# Side-chain swaps in a minibinder against a bS18 acetyltransferase

The binder covered a mixed surface on the [ribosomal protein bS18]-alanine N-acetyltransferase from Bacillota: several strands, the loops around them and the edge of a helix, with aromatic rings lying among charged and aliphatic side chains.

Target sequence: MMVRYRLMRSQDVPGVFKVDQACFLHNWTQDSYHAEIKNCLSNYIVAEADGEIIGFGGFWQVIDEAHITNIAVLEAYRQIGVGQSIMNAMLALAQEKGCVGMTLEVRGDNQPALNFYLKNKFTREGRRKDYYGLGMDAIIMWRYGLE

Starting binder, 70 residues: METIREFREEFRERRGNRRGLYELAVFAVRDLKELISPENRNNNPLGDDEREEFIELLEEIQQEVQREAR

Modelled complex:
Amino acid sequence: MMVRYRLMRSQDVPGVFKVDQACFLHNWTQDSYHAEIKNCLSNYIVAEADGEIIGFGGFWQVIDEAHITNIAVLEAYRQIGVGQSIMNAMLALAQEKGCVGMTLEVRGDNQPALNFYLKNKFTREGRRKDYYGLGMDAIIMWRYGLE
Amino acid sequence: METIREFREEFRERRGNRRGLYELAVFAVRDLKELISPENRNNNPLGDDEREEFIELLEEIQQEVQREAR
Repeated sequence: MMVRYRLMRSQDVPGVFKVDQACFLHNWTQDSYHAEIKNCLSNYIVAEADGEIIGFGGFWQVIDEAHITNIAVLEAYRQIGVGQSIMNAMLALAQEKGCVGMTLEVRGDNQPALNFYLKNKFTREGRRKDYYGLGMDAIIMWRYGLE
Repeated sequence: METIREFREEFRERRGNRRGLYELAVFAVRDLKELISPENRNNNPLGDDEREEFIELLEEIQQEVQREAR
């Protein structure tokens, strides 16, 4: 099985939305992903296997910072390195665009995600109270030194 | 949380202040992320028009910061 990693195109939006729905309870709409195609801040990578979207990740570039918006991989493909390859592609793109760091928000009780970001040289830098709902804080993580 | 109108007023007031514009961009991206967070979408979903207005504001701030860096 060969997995291809490339920039998201308009034709990918239905597949990206299906991955979103499979991975998140209620997140972005299909129209929101269509809007990302036209969003000048937006940079999205898709993972494609056998003509199907199996994962994706994206960030908004704000001046010299890459702000991750979504990363998702279908459960069936999570143990073959797809998430790491998406992250590597996003890091390379952020570096190419002149970003000096990358940041994200993650649930404090999501230990697998925390471990993944720690492995990718992110460190805990802060906390946003109630970001995911009352009593459900986000951990703010950063990776510096992209330049 | 500030409205898009309030951010645009601050953008105008901060022209010529590169650090102030950078800080405004940080506040705007923070507010946009909260507006589109899973919690906010469940309780009061953000409309596509408001999201686009924040994105346009951030692009304008970025362009101004880059122009002032010369």

The binder met this surface mainly through its second and fourth helices, along with a loop and the start of the third helix. All structures were computed, as was every judgment of whether binding rose or fell; nothing was measured. Each trial made two swaps in the best design so far, called the parent.

## Tyr22 to Arg and Leu58 to His

Following Tyr22 to Arg and Leu58 to His, predicted binding was greatly reduced. In the binder's second helix, Tyr22 had rested on the target's Ile63 and hydrogen-bonded to its Glu65; in the fourth, Leu58 had met the target's Leu41. The variant could not be placed reliably, but putting polar groups against two aliphatic side chains plausibly cost hydrophobic contact.

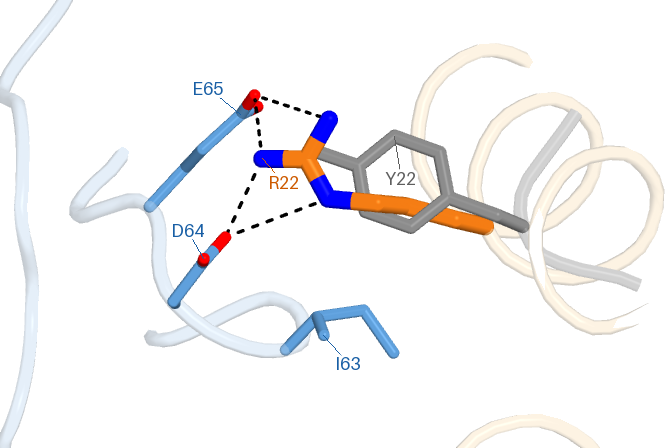
Tyr22 to Arg beside the target's Ile63, Asp64 and Glu65, with the old side chain gray, the new one orange and target residues blue. Here and below, any dashes link polar atoms that lie close in one sampled model; the text follows the consensus of the predictions, so the two can differ.

## Val29 to Thr and Gln62 to Thr

With Val29 to Thr and Gln62 to Thr, modelled binding came out stronger than the parent's. Threonine, similar to valine in shape, kept position 29 against the target's Val62 and His67. Binder Thr62 stayed on the target's Ile63 without glutamine's hydrogen bond to that backbone. The pose shifted, and binder Arg30 gained a hydrogen bond to the target's Thr103 and a salt bridge to its Glu105, so the benefit may have been indirect. Both swaps were carried forward.

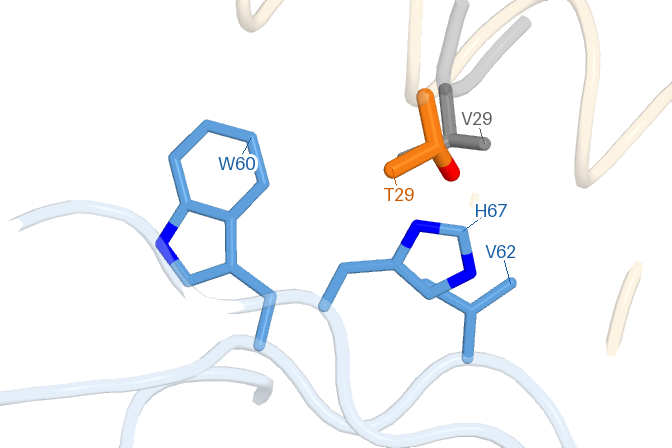
Val29 to Thr with the target's Trp60, Val62 and His67.

## Lys33 to Arg and Glu39 to Asp

For Lys33 to Arg with Glu39 to Asp, the computation gave much weaker binding. Binder Lys33, in the second helix, had lain along the target's Trp60 and His67, hydrogen-bonded to its Ile68 backbone and paired with its Glu105. Binder Glu39, in the third helix, had touched the target's Arg107 and Tyr132. No dependable pose emerged although both charges were conserved, suggesting that shape or reach mattered too.

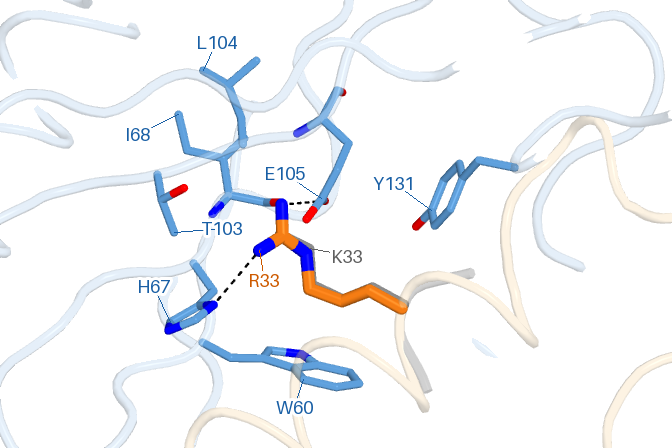
Lys33 to Arg among target residues including Trp60, His67, Ile68 and Glu105.

## Ala25 to Asn and Arg41 to Leu

What Ala25 to Asn and Arg41 to Leu did to predicted binding was weaken it severely. Binder Ala25 had only grazed the target's Val62 and Ile63, possibly leaving little room for an amide. Binder Arg41, in the third helix, had touched the target's Met136 and shared a backbone hydrogen bond with its Tyr132. Any relief from removing a positive charge near the target's Arg107 was not apparent, and the variant's placement was uncertain.

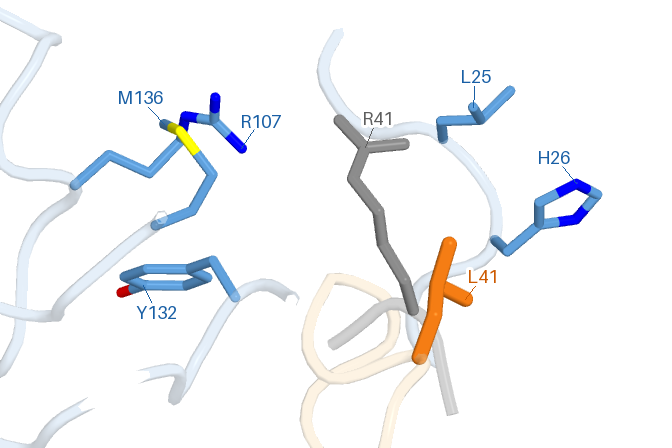
Arg41 to Leu near target residues including Arg107, Tyr132 and Met136.

## Lys33 to Pro and Glu39 to Arg

Once Lys33 became Pro and Glu39 became Arg, the binder was expected to grip far more loosely than the parent. Proline removed the amine that paired with the target's Glu105 and may have distorted the helix, while arginine risked repulsion from the target's Arg107. Without a trustworthy pose, these remained inferences.

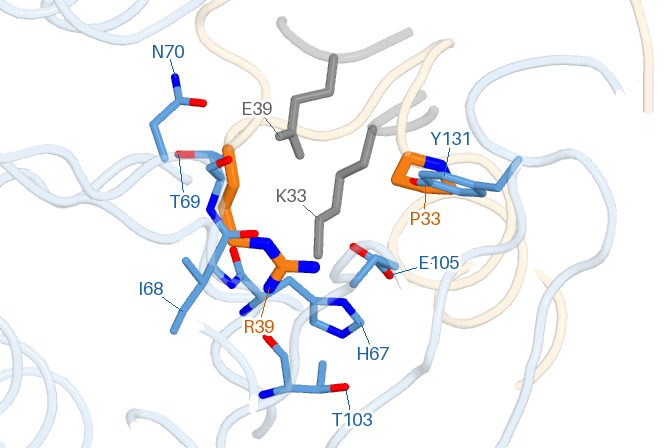
Lys33 to Pro and Glu39 to Arg, with the variant laid onto the earlier design's pose, near target residues including His67, Glu105 and Tyr131.

## Ile36 to Phe and Asp48 to Glu

The predicted effect on affinity of Ile36 to Phe with Asp48 to Glu was detrimental. Binder Ile36, late in the second helix, had nestled against the target's Trp28 and Trp60, where a rigid ring may have fitted poorly. Glutamate at binder position 48 preserved a negative charge that had lain near the target's Asp31. The pose was too doubtful to distinguish these causes.

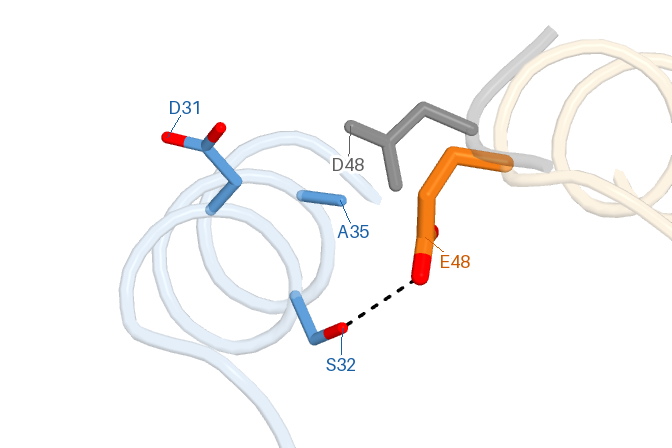
Asp48 to Glu beside the target's Asp31, Ser32 and Ala35.

## Lys33 to Ala and Ile36 to Ser

After Lys33 to Ala and Ile36 to Ser, computed binding dropped steeply. No reliable arrangement was found. Alanine could not form the salt bridge to the target's Glu105, and serine offered little to its Trp28 and Trp60, so the binder probably lost both charge pairing and hydrophobic cover.

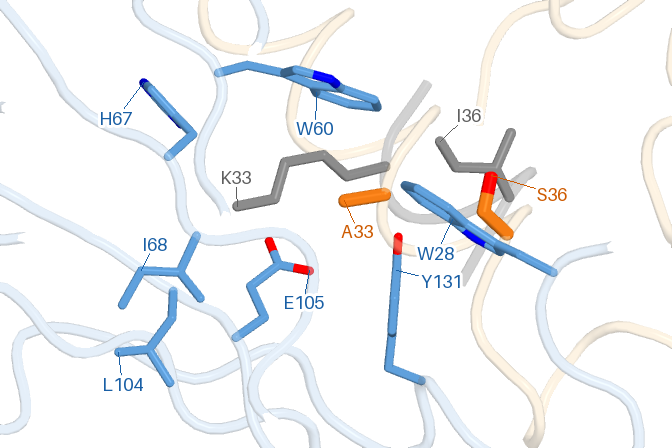
Lys33 to Ala and Ile36 to Ser with target residues including Trp28, Trp60 and Glu105.

## Tyr22 to Phe and Glu39 to Asn

With Tyr22 to Phe and Glu39 to Asn, predicted binding came out weaker than the parent's. Binder Phe22 still lay on the target's Ile63 and Glu65 but, lacking a hydroxyl, lost the hydrogen bonds to its Asp64 and Glu65. Binder Asn39 left the target's Arg107 and merely brushed its His26 and Tyr132. Either loss could have been responsible.

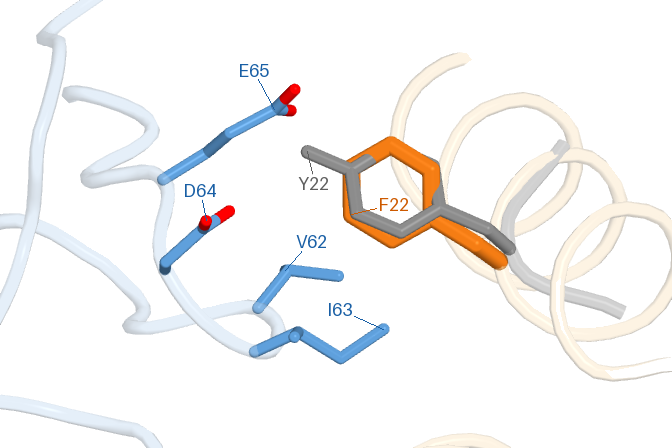
Tyr22 to Phe beside the target's Val62, Ile63, Asp64 and Glu65.

## Val26 to Pro and Glu59 to Asp

The calculation for Val26 to Pro with Glu59 to Asp indicated weaker binding. Binder position 26 lost its faint contact with the target's Glu65 and His67, while Asp59, in the fourth helix, still met the target's Cys40. The pose moved and binder Tyr22 parted from the target's Glu65, perhaps because proline disturbed the second helix.

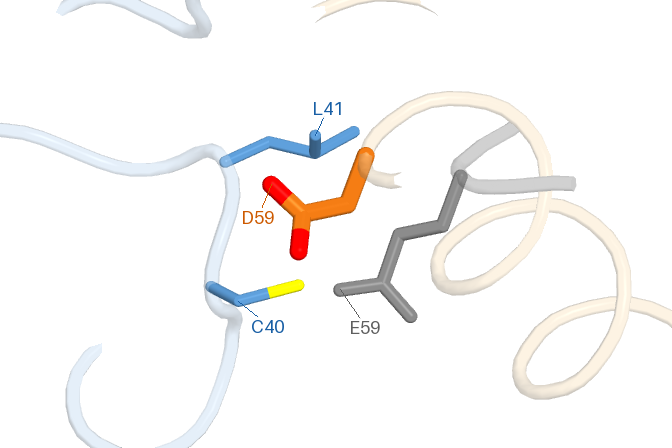
Glu59 to Asp beside the target's Cys40 and Leu41.

## Ile36 to His and Arg51 to Tyr

Ile36 to His and Arg51 to Tyr together weakened modelled binding. Binder His36 touched the target's Trp28 but no longer its Trp60. Binder Tyr51, in the fourth helix, reached that Trp60, but replaced arginine's salt bridge to the target's Glu36 with a hydrogen bond. These new contacts apparently fell short of the aliphatic packing and charge pair they displaced.

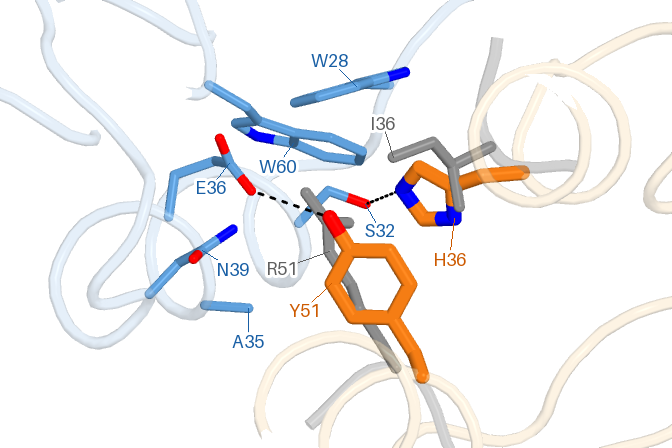
Ile36 to His and Arg51 to Tyr with target residues including Trp28, Glu36 and Trp60.

## Glu34 to Gln and Ile36 to Leu

Once Glu34 became Gln and Ile36 became Leu, the binder was predicted to grip more tightly than the parent. Binder Gln34 stayed against the target's Tyr131 and added hydrogen bonds to that residue's backbone and to the target's Arg128; an amide can donate such bonds as well as accept them. Binder Leu36 still touched both target tryptophans, though the backbone bond to Trp28 was gone. The gain could not be divided between the swaps, and both were kept.

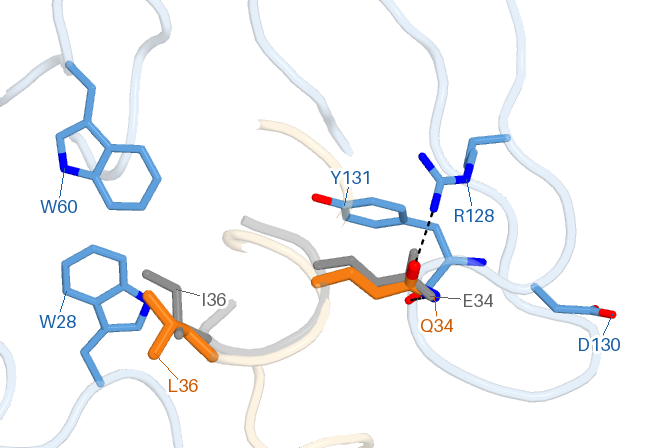
Glu34 to Gln and Ile36 to Leu with the target's Trp28, Trp60, Arg128, Asp130 and Tyr131.

## Lys33 to Ile and Leu36 to Pro

The expected effect on affinity of Lys33 to Ile with Leu36 to Pro was unfavorable. Binder Ile33 scarcely reached the target's Trp60 and lost the bonds to its Ile68 backbone and Glu105. Binder Pro36 retained only the target's Trp28. In the shifted pose, binder Leu35 moved onto the target's Trp60 and His67, seemingly an incomplete replacement.

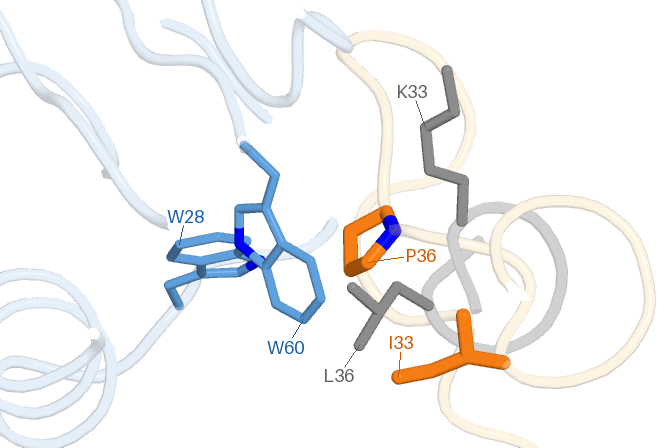
Lys33 to Ile and Leu36 to Pro, with the old binder laid onto the new pose, beside the target's Trp28 and Trp60.

## Arg51 to Ala and Glu59 to Lys

Following Arg51 to Ala and Glu59 to Lys, predicted binding was sharply reduced. Binder Arg51 had hydrogen-bonded to the target's Ser32 and paired with its Glu36, whereas alanine made no lasting contact. Binder Lys59 remained on the target's Cys40. Losing arginine's reach was the more visible cause, although the charge reversal may have contributed.

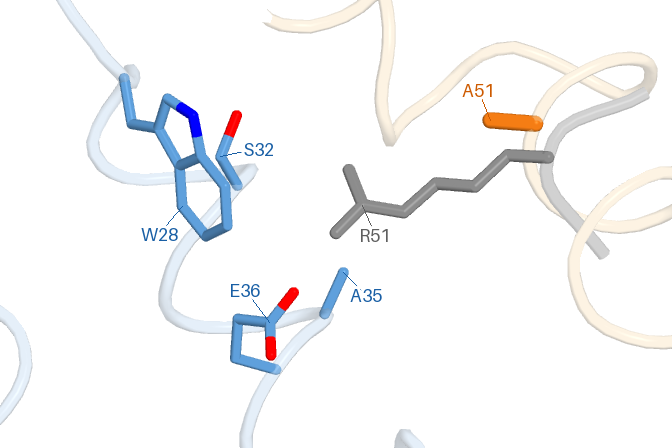
Arg51 to Ala near the target's Trp28, Ser32, Ala35 and Glu36.

## Arg30 to Ala and Ser37 to Met

With Arg30 to Ala and Ser37 to Met, computed binding came out stronger than the parent's. Binder Ala30 gave up the bonds to the target's Thr103 and Glu105, but settled against its Arg128 and kept a backbone bond to its Tyr131. In the binder's loop, Ser37 had made no consistent contact, while the long, flexible Met37 lay on the target's Tyr131 and Tyr132. Covering those rings may have outweighed the lost polar contacts, which included those from binder Asp31 and Gln34 to the target's Arg128. This pair became part of the parent.

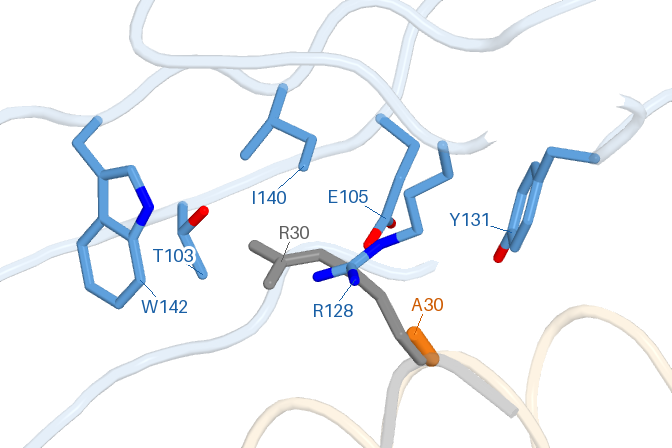
Arg30 to Ala among target residues including Thr103, Glu105, Arg128 and Tyr131.

## Arg41 to His and Glu59 to Gln

For Arg41 to His with Glu59 to Gln, much weaker binding was computed. Binder Arg41 had no stable target contact in this parent, and histidine only skimmed the target's Asn27 and Thr29. Binder Gln59 stayed on the target's Cys40. Elsewhere, binder Ala30 lost its backbone bond to the target's Tyr131, but the contacts did not explain so large a decline.

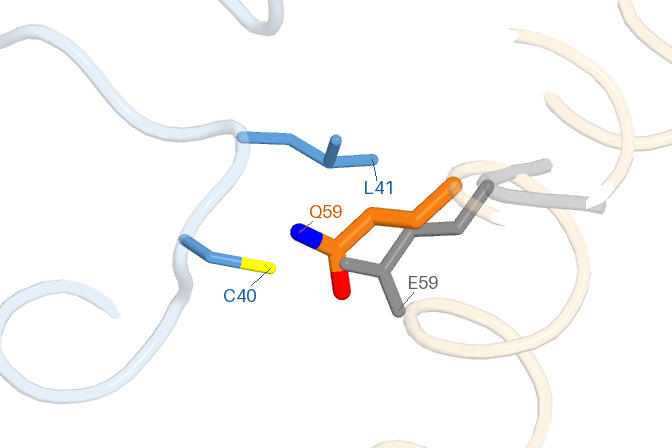
Glu59 to Gln beside the target's Cys40 and Leu41.

## Leu36 to Arg and Arg41 to Gln

What Leu36 to Arg and Arg41 to Gln did to modelled binding was weaken it greatly. Binder Arg36 kept the target's Trp28 but lost its Trp60, and binder position 41 still held no regular contact. A long charged side chain probably suited the tryptophan pair less well than compact leucine.

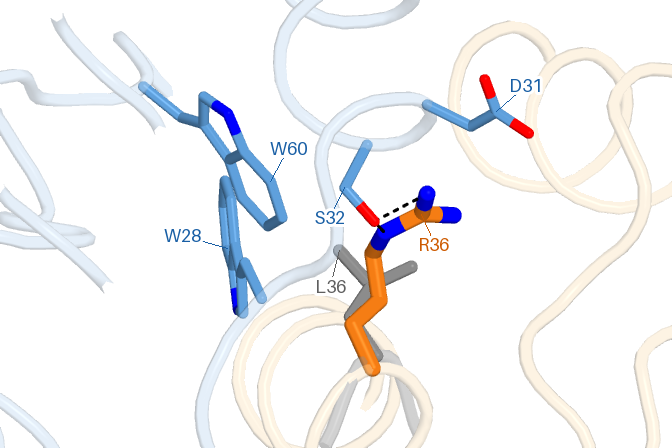
Leu36 to Arg with the target's Trp28, Asp31, Ser32 and Trp60.

## Leu32 to Val and Arg41 to Glu

Once Leu32 became Val and Arg41 became Glu, the predicted grip was far looser than the parent's. Binder Val32 still met the target's Trp60, and binder Glu41 lightly touched its Gly133 and Leu134. The binder's fourth helix lost contact with the target's Val62 and a hydrogen bond to its Ile63 backbone. Valine's shorter reach and lower helix propensity were possible causes, as was the reversed charge.

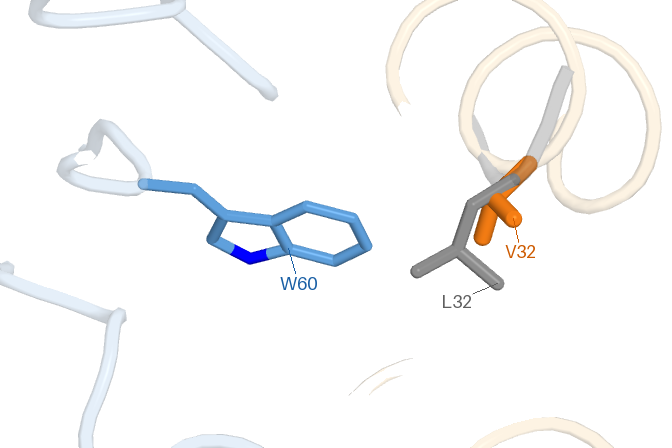
Leu32 to Val beside the target's Trp60.

## Thr29 to Trp and Thr62 to Met

The computed effect on affinity of Thr29 to Trp with Thr62 to Met was strongly detrimental. Binder Thr29 had sat against the target's Trp60 and His67, where an indole was probably too bulky. Methionine lacked the hydroxyl of binder Thr62, which in this parent hydrogen-bonded to the target's Ile63 backbone. The variant had no credible pose to confirm either explanation.

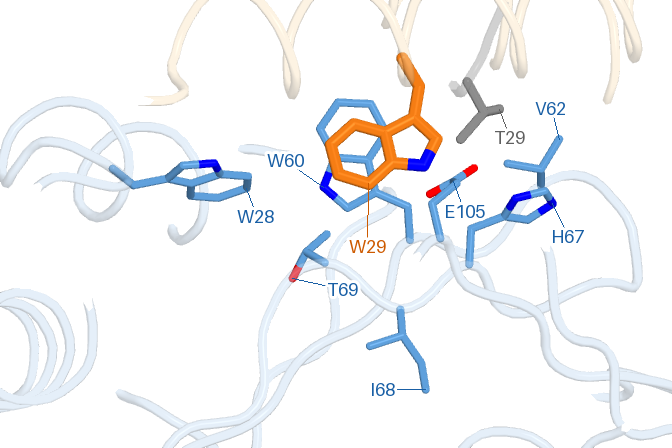
Thr29 to Trp among target residues including Trp60, Val62 and His67.

## Arg51 to Ala and Leu58 to Val

After Arg51 to Ala and Leu58 to Val, predicted binding fell heavily. Binder position 51 lost its contact with the target's Ala35, while Val58 still touched the target's Leu41 and Val62. Binder hydrogen bonds to the target's Ile63 and Tyr131 also disappeared. Both trials containing Ala51 fared very poorly, pointing toward the arginine without isolating it.

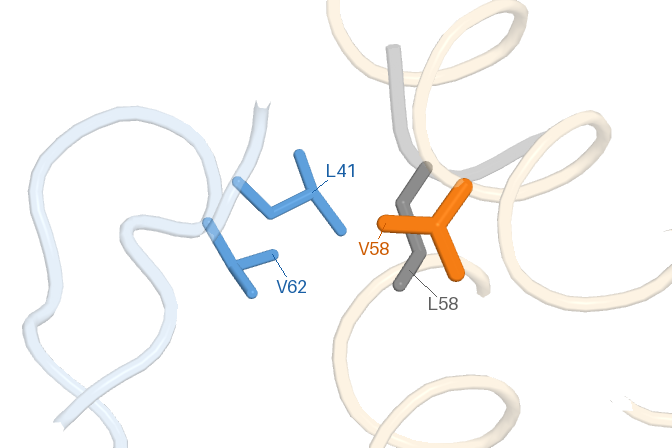
Leu58 to Val beside the target's Leu41 and Val62.

## The best design and what the target wants

The best design combined Val29 to Thr, Arg30 to Ala, Glu34 to Gln, Ile36 to Leu, Ser37 to Met and Gln62 to Thr. Its predicted binding was far better than that of the starting binder, and its interface was modelled with confidence.

Final binder: METIREFREEFRERRGNRRGLYELAVFATADLKQLLMPENRNNNPLGDDEREEFIELLEEITQEVQREAR

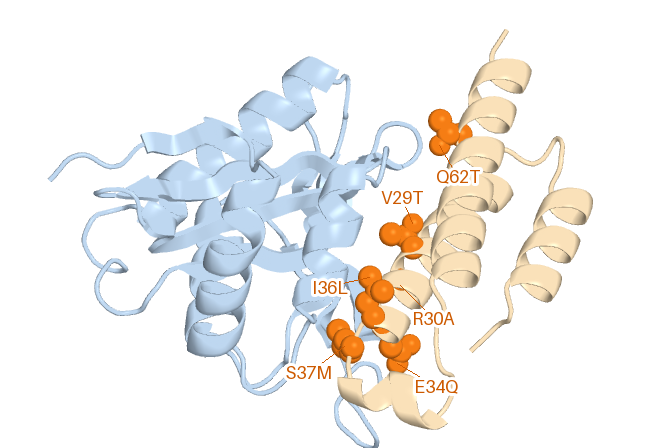
The whole final complex, with the target pale blue, the binder pale orange and side chains that differ from the start as orange spheres.

Because swaps came in pairs, individual preferences remained inferences. In the binder's second helix, the predictions favored lysine at 33, reaching the target's Ile68 backbone and Glu105; leucine at 32 and 36 over the target's tryptophans; a small residue at 29 against the target's Trp60 and His67; and tyrosine at 22, offering a ring to the target's Ile63 and a hydroxyl to its Asp64. Around the target's Tyr131 and Tyr132, they favored binder Ala30, the amide of Gln34 and the hydrophobic reach of Met37.

In the binder's fourth helix, the favored designs had a long arginine at 51 beside the target's helix, aliphatic residues at 55 and 58 on the target's Leu41, and threonine at 62 against its Ile63. Binder Glu39, Arg41 and Glu59 were never replaced with a predicted gain, though their roles stayed unclear. The predictions argued against replacing binder Lys33, even with arginine, and against proline in the second helix, bulk at 29, alanine at 51, and aromatic, polar or charged side chains at 36.